Client: The target is the DNA polymerase beta-like region from Rhodopseudomonas: MHDAVADIADDVRLREAVRRLVTAAPVEEIILFGSRARGDHTEDSDFDLCVILNDDIAPGVFTPASLWEPISDLGLPIQIVPIRRSRFEAARHDRGSISHQIAHDGRVIY

The starting nanobody, numbered sequentially, is: QVQLVESGGGLVQAGDSLRLACAASGITSSDYTIGWFRQAPGKEREYIARINWGTGNTYYADSVKGRYTISRDNAKNTAYLQMNSLKPEDTANYYCAARDLYVLRGGREGYAYWGQGTQVTVSS

The two are predicted to dock like this:
């Protein structure tokens, strides 16, 4: 298959996933990270999405499962990492944390 | 086509309040975000607030949180920025902007439609 055609189909699905996520939750920012952000992915690689949420939300209200449900029928392999803004900012300077990885190799898409 | 016109800027004294309006036309769906930016002389453009047109969800930068309120009136296709307790450092040209929710670019690069700006000057 031509990679450009596959990229267009993935873009359409990713754009819809973002729309649904920002509709379903009080999203401040979405960052694509991992191999898709670095450009060293394969066609089978997940779309790793960090979903940064407003601090006014009580912890545990939005989970990977609850954010997955509205996008589950799109046919795109998406992995969701939800995190509140204050937690992301606190961890982004910890070189061993996923938040540090996201801050340094992620691409902001919302 | 989306078009945005800001109004409400002016000269005020520190501690005053001011309300900016962003009249939007051509928004045909709820799948937009309206944002407010400001640019002080010699500074980079600063993203300060946004409202999701469909859900009403808001975001505020730390520099204005607690002092500014963004709201919308869907019947008038207008977003508002209420600015309270203004300080001289709030002096800037204020822009409203709109982004389509389907755009996969964050920050100011996600905003395709921009107003001409309205100047706010806060004297001490």
């Amino acid at each position: 298959m031509h990679d450009a055609v596959a990229d267009i189909a993935d873009d359409v699905r990713l754009r819809e996933a973002v729309r649904r996520l920002v509709t379903a939750a009080p999203v401040e920012e979405i960052i694509l990270f991992g191999s898709r952000a670095r450009g060293d992915h394969t066609e089978d690689s997940d779309f790793d999405l960090c979903v940064i949420l407003n601090d006014d939300i009580a912890p545990g209200v939005f989970t990977p499962a609850s954010l997955w449900e509205p996008i589950s029928d799109l046919g795109l392999p998406i992995q969701i990492v939800p995190i509140r803004r204050s937690r992301f900012e606190a961890a982004r300077h910890d070189r061993g944390s996923i938040s540090h990885q996201i801050a340094h190799d992620g691409r902001v898409i919302y | 086509q989306v078009q945005l016109v800001e109004s409400g800027g002016g000269l005020v004294q520190a501690g005053d309040s001011l309300r900016l309006a962003c009249a939007a036309s051509g928004i045909t769906s709820s799948d937009y975000t309206i944002g407010w930016f400001r640019q002080a002389p010699g500074k980079e453009r600063e993203y300060i607030a946004r409202i999701n047109w469909g859900t009403g969800n808001t975001y505020y930068a730390d520099s204005v949180k607690g002092r500014y309120t963004i709201s919308r009136d869907n019947a008038k296709n207008t977003a508002y920025l209420q600015m309270n307790s203004l300080k001289p450092e709030d002096t800037a040209n204020y822009y409203c902007a709109a982004r389509d929710l389907y755009v996969l670019r964050g920050g100011r690069e996600g905003y395709a439609y921009w107003g001409q700006g309205t100047q706010v000057t806060v004297s001490s």

Consultant: Every structure and binding outcome here is a computed prediction, not a measurement.

Client: The first round makes V103T and R105L in CDR3. V103 grazes target R15 and I109, and R105 hydrogen-bonds backbone to backbone with I109. Is that bad news for binding?

Consultant: No, the prediction is good news, and this becomes the baseline. T103 grazes the same residues, while L105 loses the backbone bond and only brushes target V108 and I109. The contacts don't explain the gain.

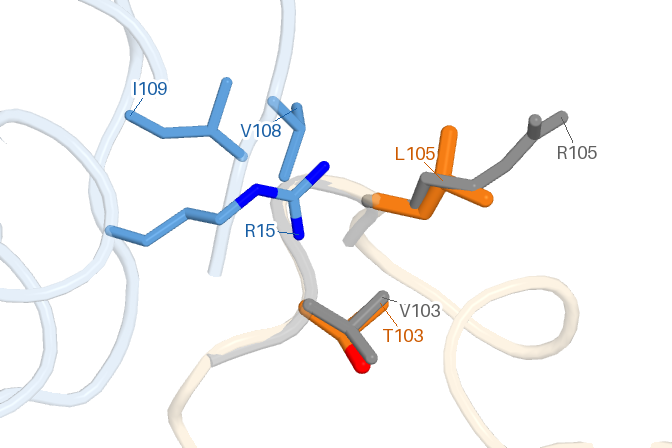
R105L and V103T near target R15, V108 and I109, with old side chains gray, new ones orange and target residues blue. Here and below, any dashes link polar atoms that lie close in one sampled model; only those that persist from model to model count as bonds in the text.

Client: T103V and L105R undo those substitutions, and T33I replaces a CDR1 threonine that hydrogen-bonds to target Y110. Do they weaken the interaction?

Consultant: Yes, the predicted interaction weakens greatly, with no reliable pose. Only T33I separates this from the starting design, so isoleucine may be too bulky beside Y110.

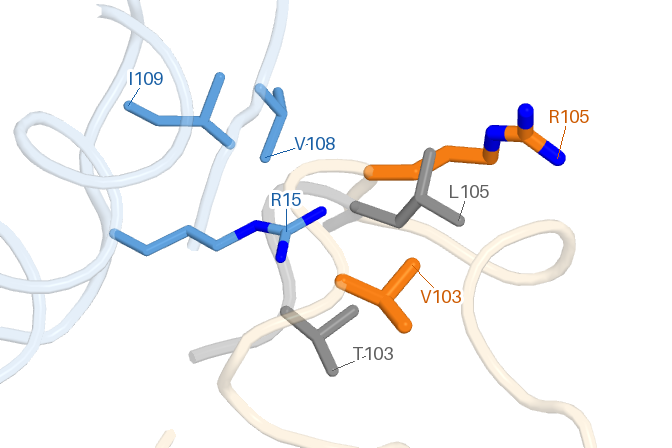
L105R and T103V near target R15, V108 and I109.

Client: In CDR2, N57 lies against target P26 and hydrogen-bonds to the A25 backbone. In CDR3, Y102 packs and hydrogen-bonds with target R15 and R19. Would N57I with Y102T bind any differently?

Consultant: Yes, more weakly in the prediction. No dependable pose emerges, so the cause is unclear and neither substitution can be blamed alone.

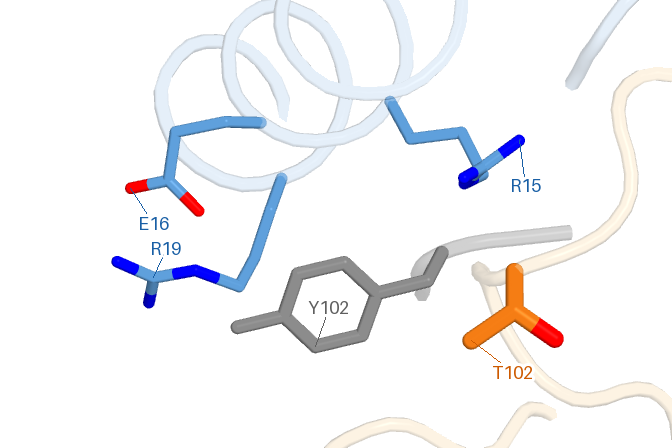
Y102T near target R15, E16 and R19.

Client: L101 rests against R19 and V22 on the target's helix, and L105 brushes its strand. Are L101P and L105R bad news?

Consultant: Yes, very bad news for predicted binding, and the pose is uncertain. Proline may distort CDR3 and cover the helix poorly.

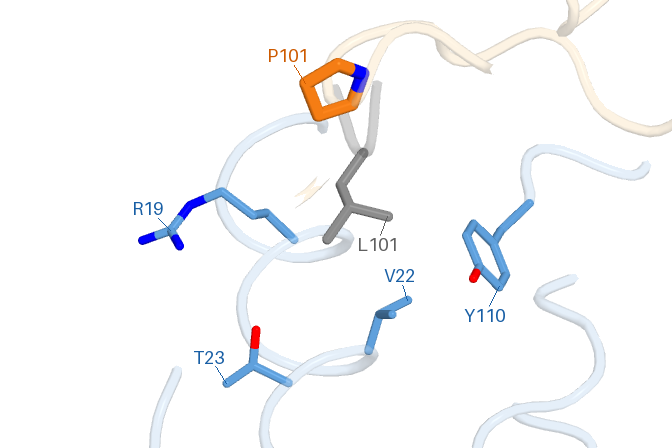
L101P near target R19, V22, T23 and Y110.

Client: Does L101M, at that same helix contact, weaken the interaction when paired with G106N? G106 forms a backbone hydrogen bond with target V108.

Consultant: Yes, the modelled interaction is far weaker, without a settled pose. Methionine may pack less snugly, or the loop may need glycine's flexibility to meet the strand.

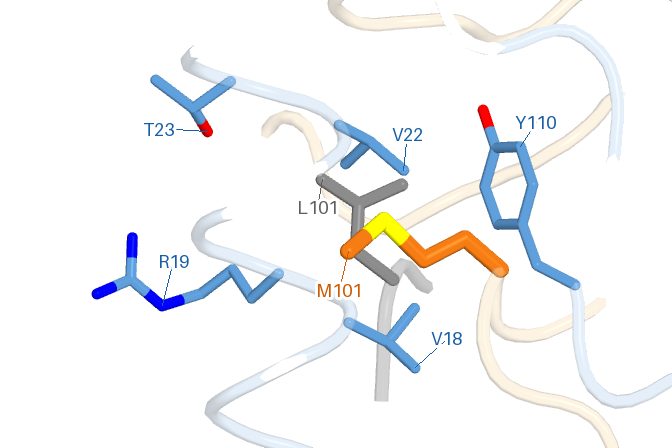
L101M near target V18, R19, V22, T23 and Y110.

Client: R50 in CDR2 packs against target E28 and hydrogen-bonds to its backbone, R99 in CDR3 leans on target Y110, and L105 skims the strand. Would R50K, R99I and L105S change binding?

Consultant: Yes, it is expected to be much weaker, and no placement is trustworthy. Arginine's flat, hydrogen-bonding tip may matter at 50 or 99, and neither replacement has one.

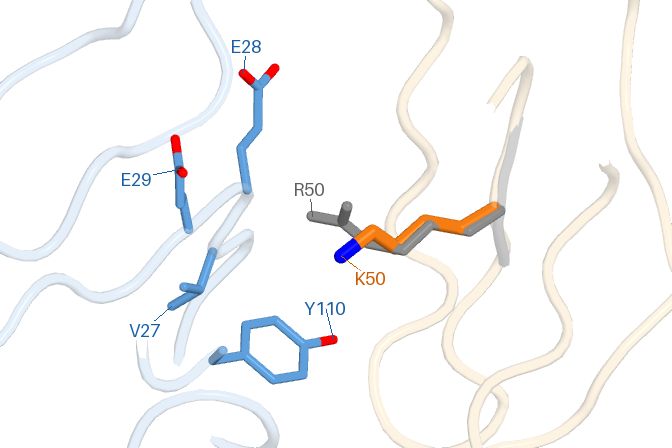
R50K near target V27, E28, E29 and Y110, with the variant laid onto the earlier design's pose.

Client: L104 nestles among target L14, R15, V18 and I109. Is L104G bad news, together with L105V at its lightly touching neighbor?

Consultant: Yes, predicted binding falls, and the pose is unresolved. Glycine probably leaves the hydrophobic patch between helix and strand uncovered.

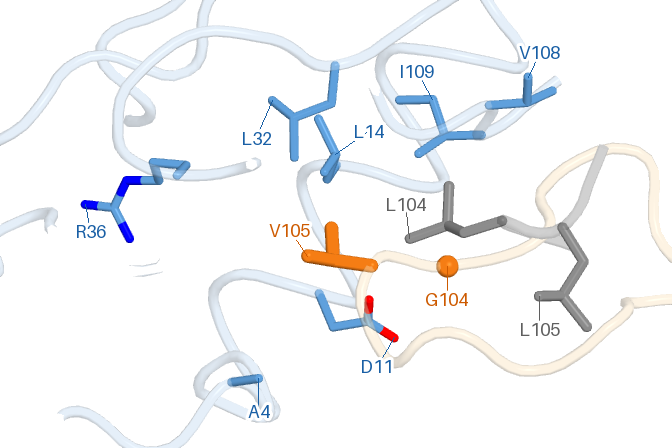
L104G and L105V, with target A4, D11, L14, L32, R36, V108 and I109.

Client: L101 contacts target R19 and V22, and Y102 contacts R15 and R19. Do L101I and Y102T weaken the interaction?

Consultant: No, the predicted interaction tightens, and both enter the baseline. I101 packs against target R19 and Y110. T102 keeps the packing and the backbone bond to R15, but loses the hydrogen bond to R19. Binder D31's salt bridge to R19 and L104's contact with target V18 also go. Isoleucine may help by bridging helix and strand, though it isn't tested alone.

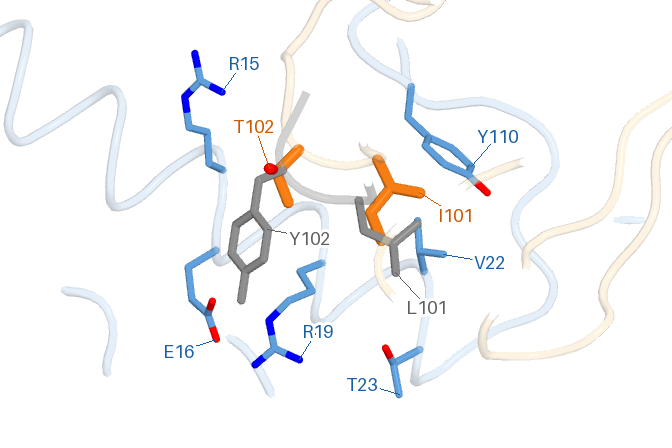
L101I and Y102T near target R15, E16, R19, V22, T23 and Y110.

Client: In CDR2, N52 hydrogen-bonds to target Y110 and N57 sits against P26. The binder's G110, in CDR3, has no lasting contact. Would N52V, N57I and G110A bind differently?

Consultant: Yes, more strongly by prediction, so all three carry forward. V52 packs against target V22, I57 stays on P26, and A110 remains clear. Binder Y59 gains contacts with target P26 and V27, while R50 loses its E28 packing and G106 its backbone bond. Hydrophobic side chains plausibly suit the nonpolar V22 and P26. Both N57I and Y102T are now in the baseline despite their earlier result together, so context seems to matter.

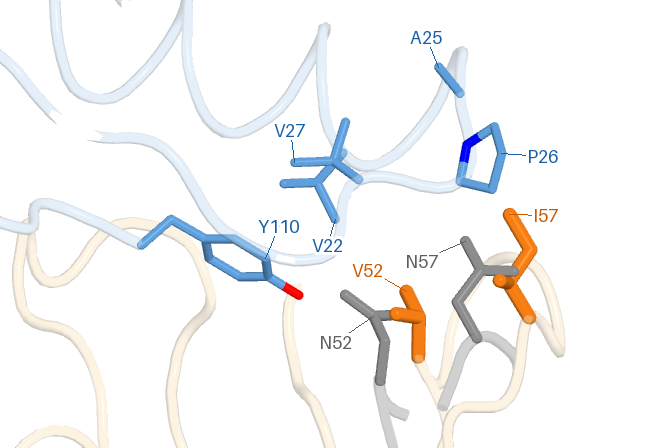
N57I and N52V near target V22, A25, P26, V27 and Y110.

Client: T33 now just grazes target Y110, G54 in CDR2 touches nothing consistently, and L105 has a backbone bond with target I109. Are T33A, G54S and L105R bad news?

Consultant: No, they are predicted good news and form the new baseline. A33 leaves the interface, S54 brushes target T23, and R105 keeps the backbone bond. Binder R50 now packs and hydrogen-bonds with Y110, while Y59 loses its recent contacts. A smaller residue at 33 may make room for R50, which would fit the T33I result.

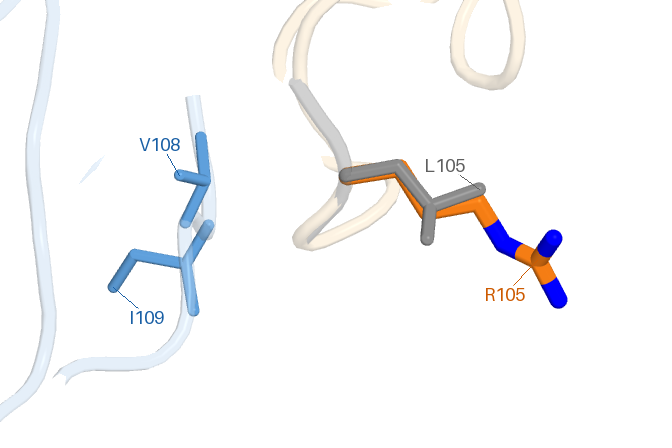
L105R near target V108 and I109.

Client: V52 and T55 lie against target V22 and T23 respectively, and the binder's R108 in CDR3 has no stable contact. Do V52N, T55G and R108E weaken the interaction?

Consultant: Yes, the computed interaction weakens. N52 hydrogen-bonds to target Y110 again, while G55 and E108 make no lasting contact. Lost packing on the helix is a likely cause, though the charge reversal could contribute.

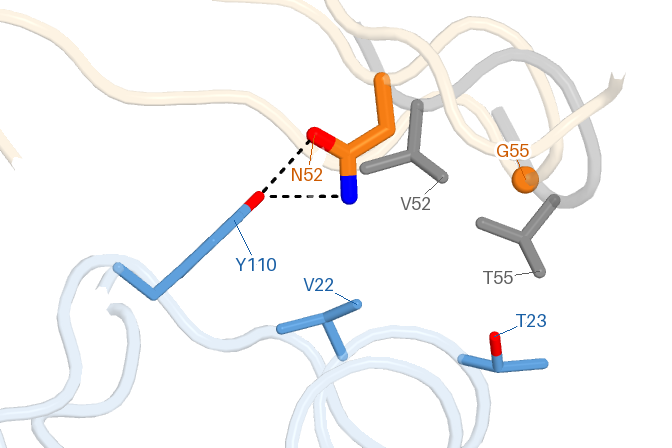
V52N and T55G near target V22, T23 and Y110.

Client: T58 in CDR2 has no regular contact, R99 rests on target Y110, and L104 meets L14, R15 and I109. Would T58V, R99F and L104Y bind differently?

Consultant: Yes, far more weakly in the model, and in another pose. F99 meets target I8, Y104 lies against V5, I8, A9 and V12, and V58 skims R36, A37, H41 and R107. The aromatic rings may fit the original site poorly.

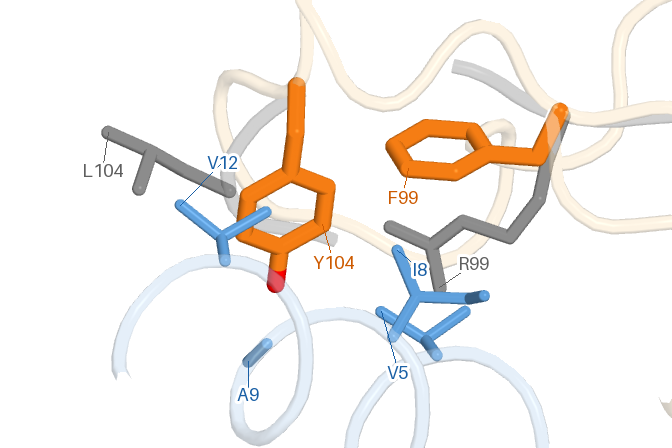
L104Y and R99F near target V5, I8, A9 and V12, with the old binder laid onto the new pose.

Client: D31 in CDR1 has its salt bridge to target R19 back, Y59 lies against E28, and R99 against Y110. Are D31G, Y59N and R99G bad news?

Consultant: Yes, the predicted loss is large, with no credible pose. Trimming all three probably removes support across the interface, though their shares can't be separated.

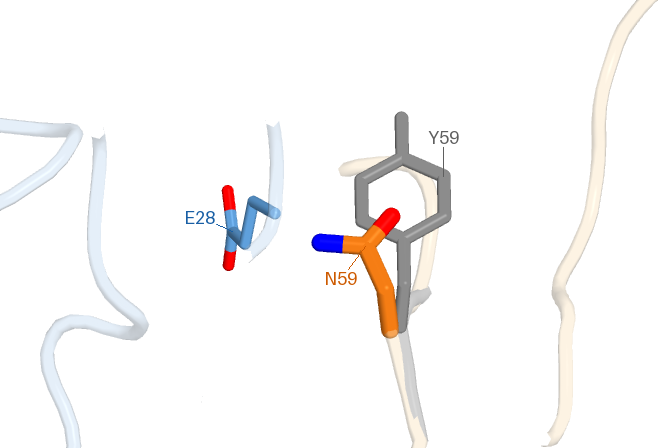
Y59N near target E28, with the variant laid onto the earlier design's pose.

Client: R50 hydrogen-bonds to target Y110 and the V27 and E28 backbone. R99 packs against Y110, and G106 brushes V108 through Y110. Do R50K, R99P and G106T weaken the interaction?

Consultant: Yes, predicted binding drops sharply, and the pose is undetermined. Lysine probably cannot reproduce arginine's spread of hydrogen bonds, and the other two may strain CDR3.

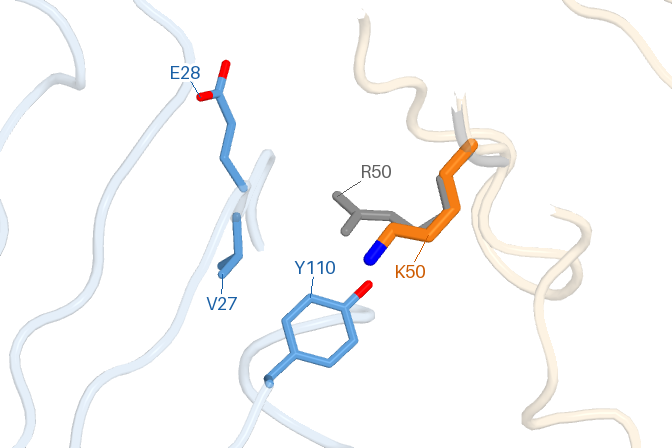
R50K near target V27, E28 and Y110, with the variant laid onto the earlier design's pose.

Client: T58 stays clear of the target, R105 has its backbone bond to target I109, and G106 skims that strand. Would T58L, R105Y and G106M bind differently?

Consultant: Yes, much more weakly by prediction, with no convincing pose. Every replacement of G106 has accompanied a large loss, suggesting little room there, but none is isolated.

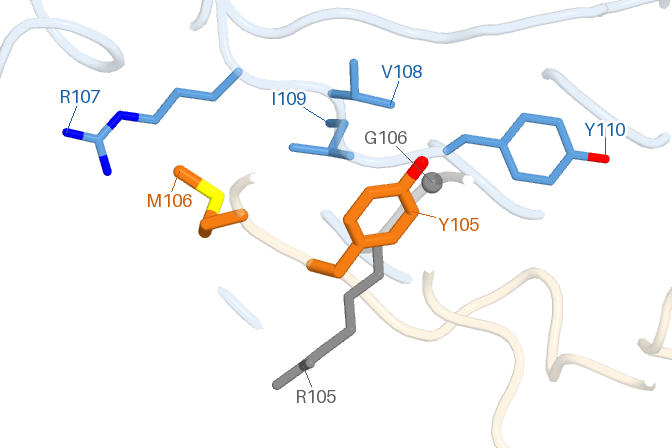
R105Y and G106M near target R107, V108, I109 and Y110.

Client: R50 links the target's V27 and E28 backbone with Y110, and Y59 packs against E28. Are R50L and Y59K bad news?

Consultant: Yes, predicted binding declines. L50 merely grazes Y110, while K59 packs against E28 and hydrogen-bonds to its backbone. That bond apparently cannot make up for those a nonpolar leucine forfeits.

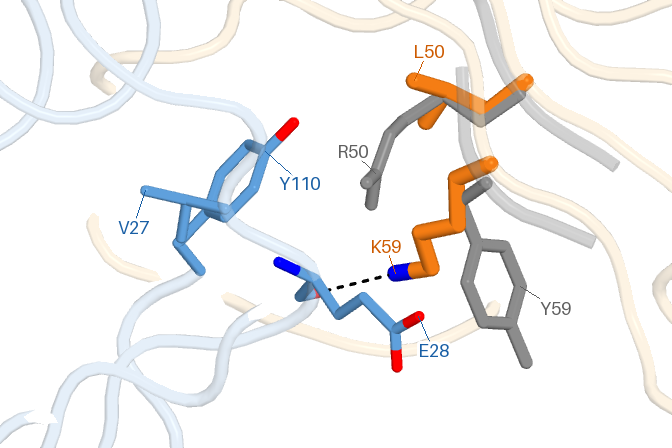
R50L and Y59K near target V27, E28 and Y110.

Client: I34 in CDR1 makes no persistent contact, and R105 bonds through its backbone to target I109. Do I34M and R105L weaken the interaction?

Consultant: No, the predicted interaction is essentially unaffected, and the baseline stays. M34 remains off the interface and L105 keeps the bond. Because that bond uses the backbone, either side chain can presumably serve.

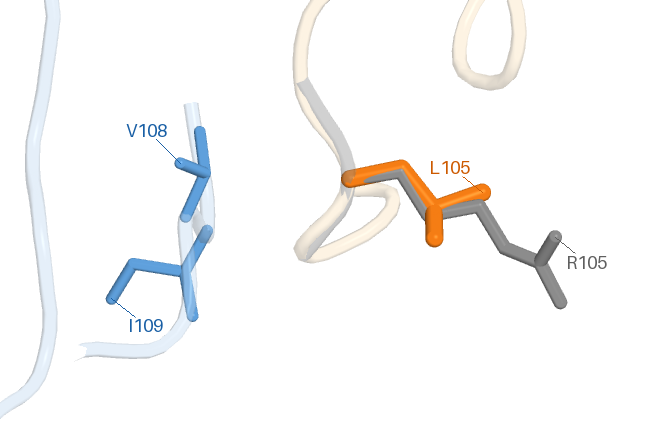
R105L near target V108 and I109.

Client: Y59 sits against target E28, while T102 packs against R19 and bonds through its backbone to R15. Would Y59R and T102D bind differently?

Consultant: Yes, far more weakly in the prediction. R59 packs against E28 and bonds to its backbone, but nears the target's positive R85. D102 rests on R15, losing the backbone bond and R19 contact. Binder R50 also stops packing against Y110, and I101 against R19. Repulsion and a disturbed CDR3 may both contribute, despite the seemingly complementary charges.

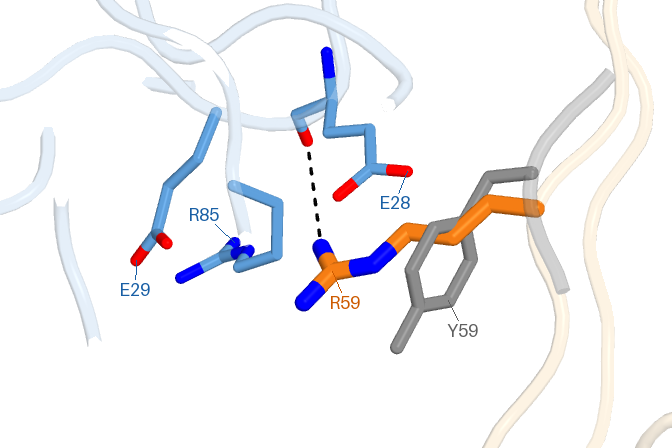
Y59R near target E28, E29 and R85.

Client: Which design comes out best overall?

Consultant: The baseline from round ten, carrying T33A, N52V, G54S, N57I, L101I, Y102T, V103T and G110A. It is predicted to bind far better than the start, with a confidently modelled interface: QVQLVESGGGLVQAGDSLRLACAASGITSSDYAIGWFRQAPGKEREYIARIVWSTGITYYADSVKGRYTISRDNAKNTAYLQMNSLKPEDTANYYCAARDITTLRGGREAYAYWGQGTQVTVSS

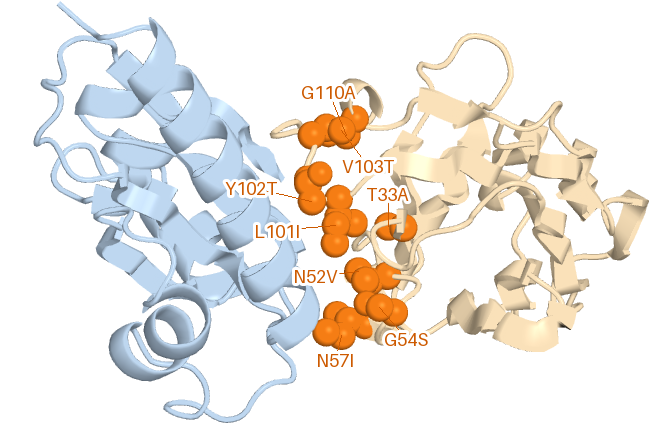
The final complex, with the target pale blue, the binder pale orange and side chains that differ from the start as orange spheres.

Client: What does this target want from a binder?

Consultant: The predictions favor hydrophobic, nonaromatic side chains along its helix and adjoining loop: L104 against target L14, R15 and I109, I101 against R19, V22 and Y110, V52 against V22, and I57 against T23 and P26. Binder T55 covers T23, and T102 holds R15 and R19.

They also favor arginine at 50, hydrogen-bonding to target Y110 and the V27 and E28 backbone, with R99 against Y110, Y59 against E28 and D31 paired with R19. Position 105 bonds to target I109 through its backbone and accepts arginine or leucine.

They disfavor bulk at binder positions 33 and 106, proline at 99 or 101, glycine or tyrosine at 104, replacing either R50 or R99, and adding charges at 59 and 102. Most of this comes from combined substitutions, so each single preference remains an inference.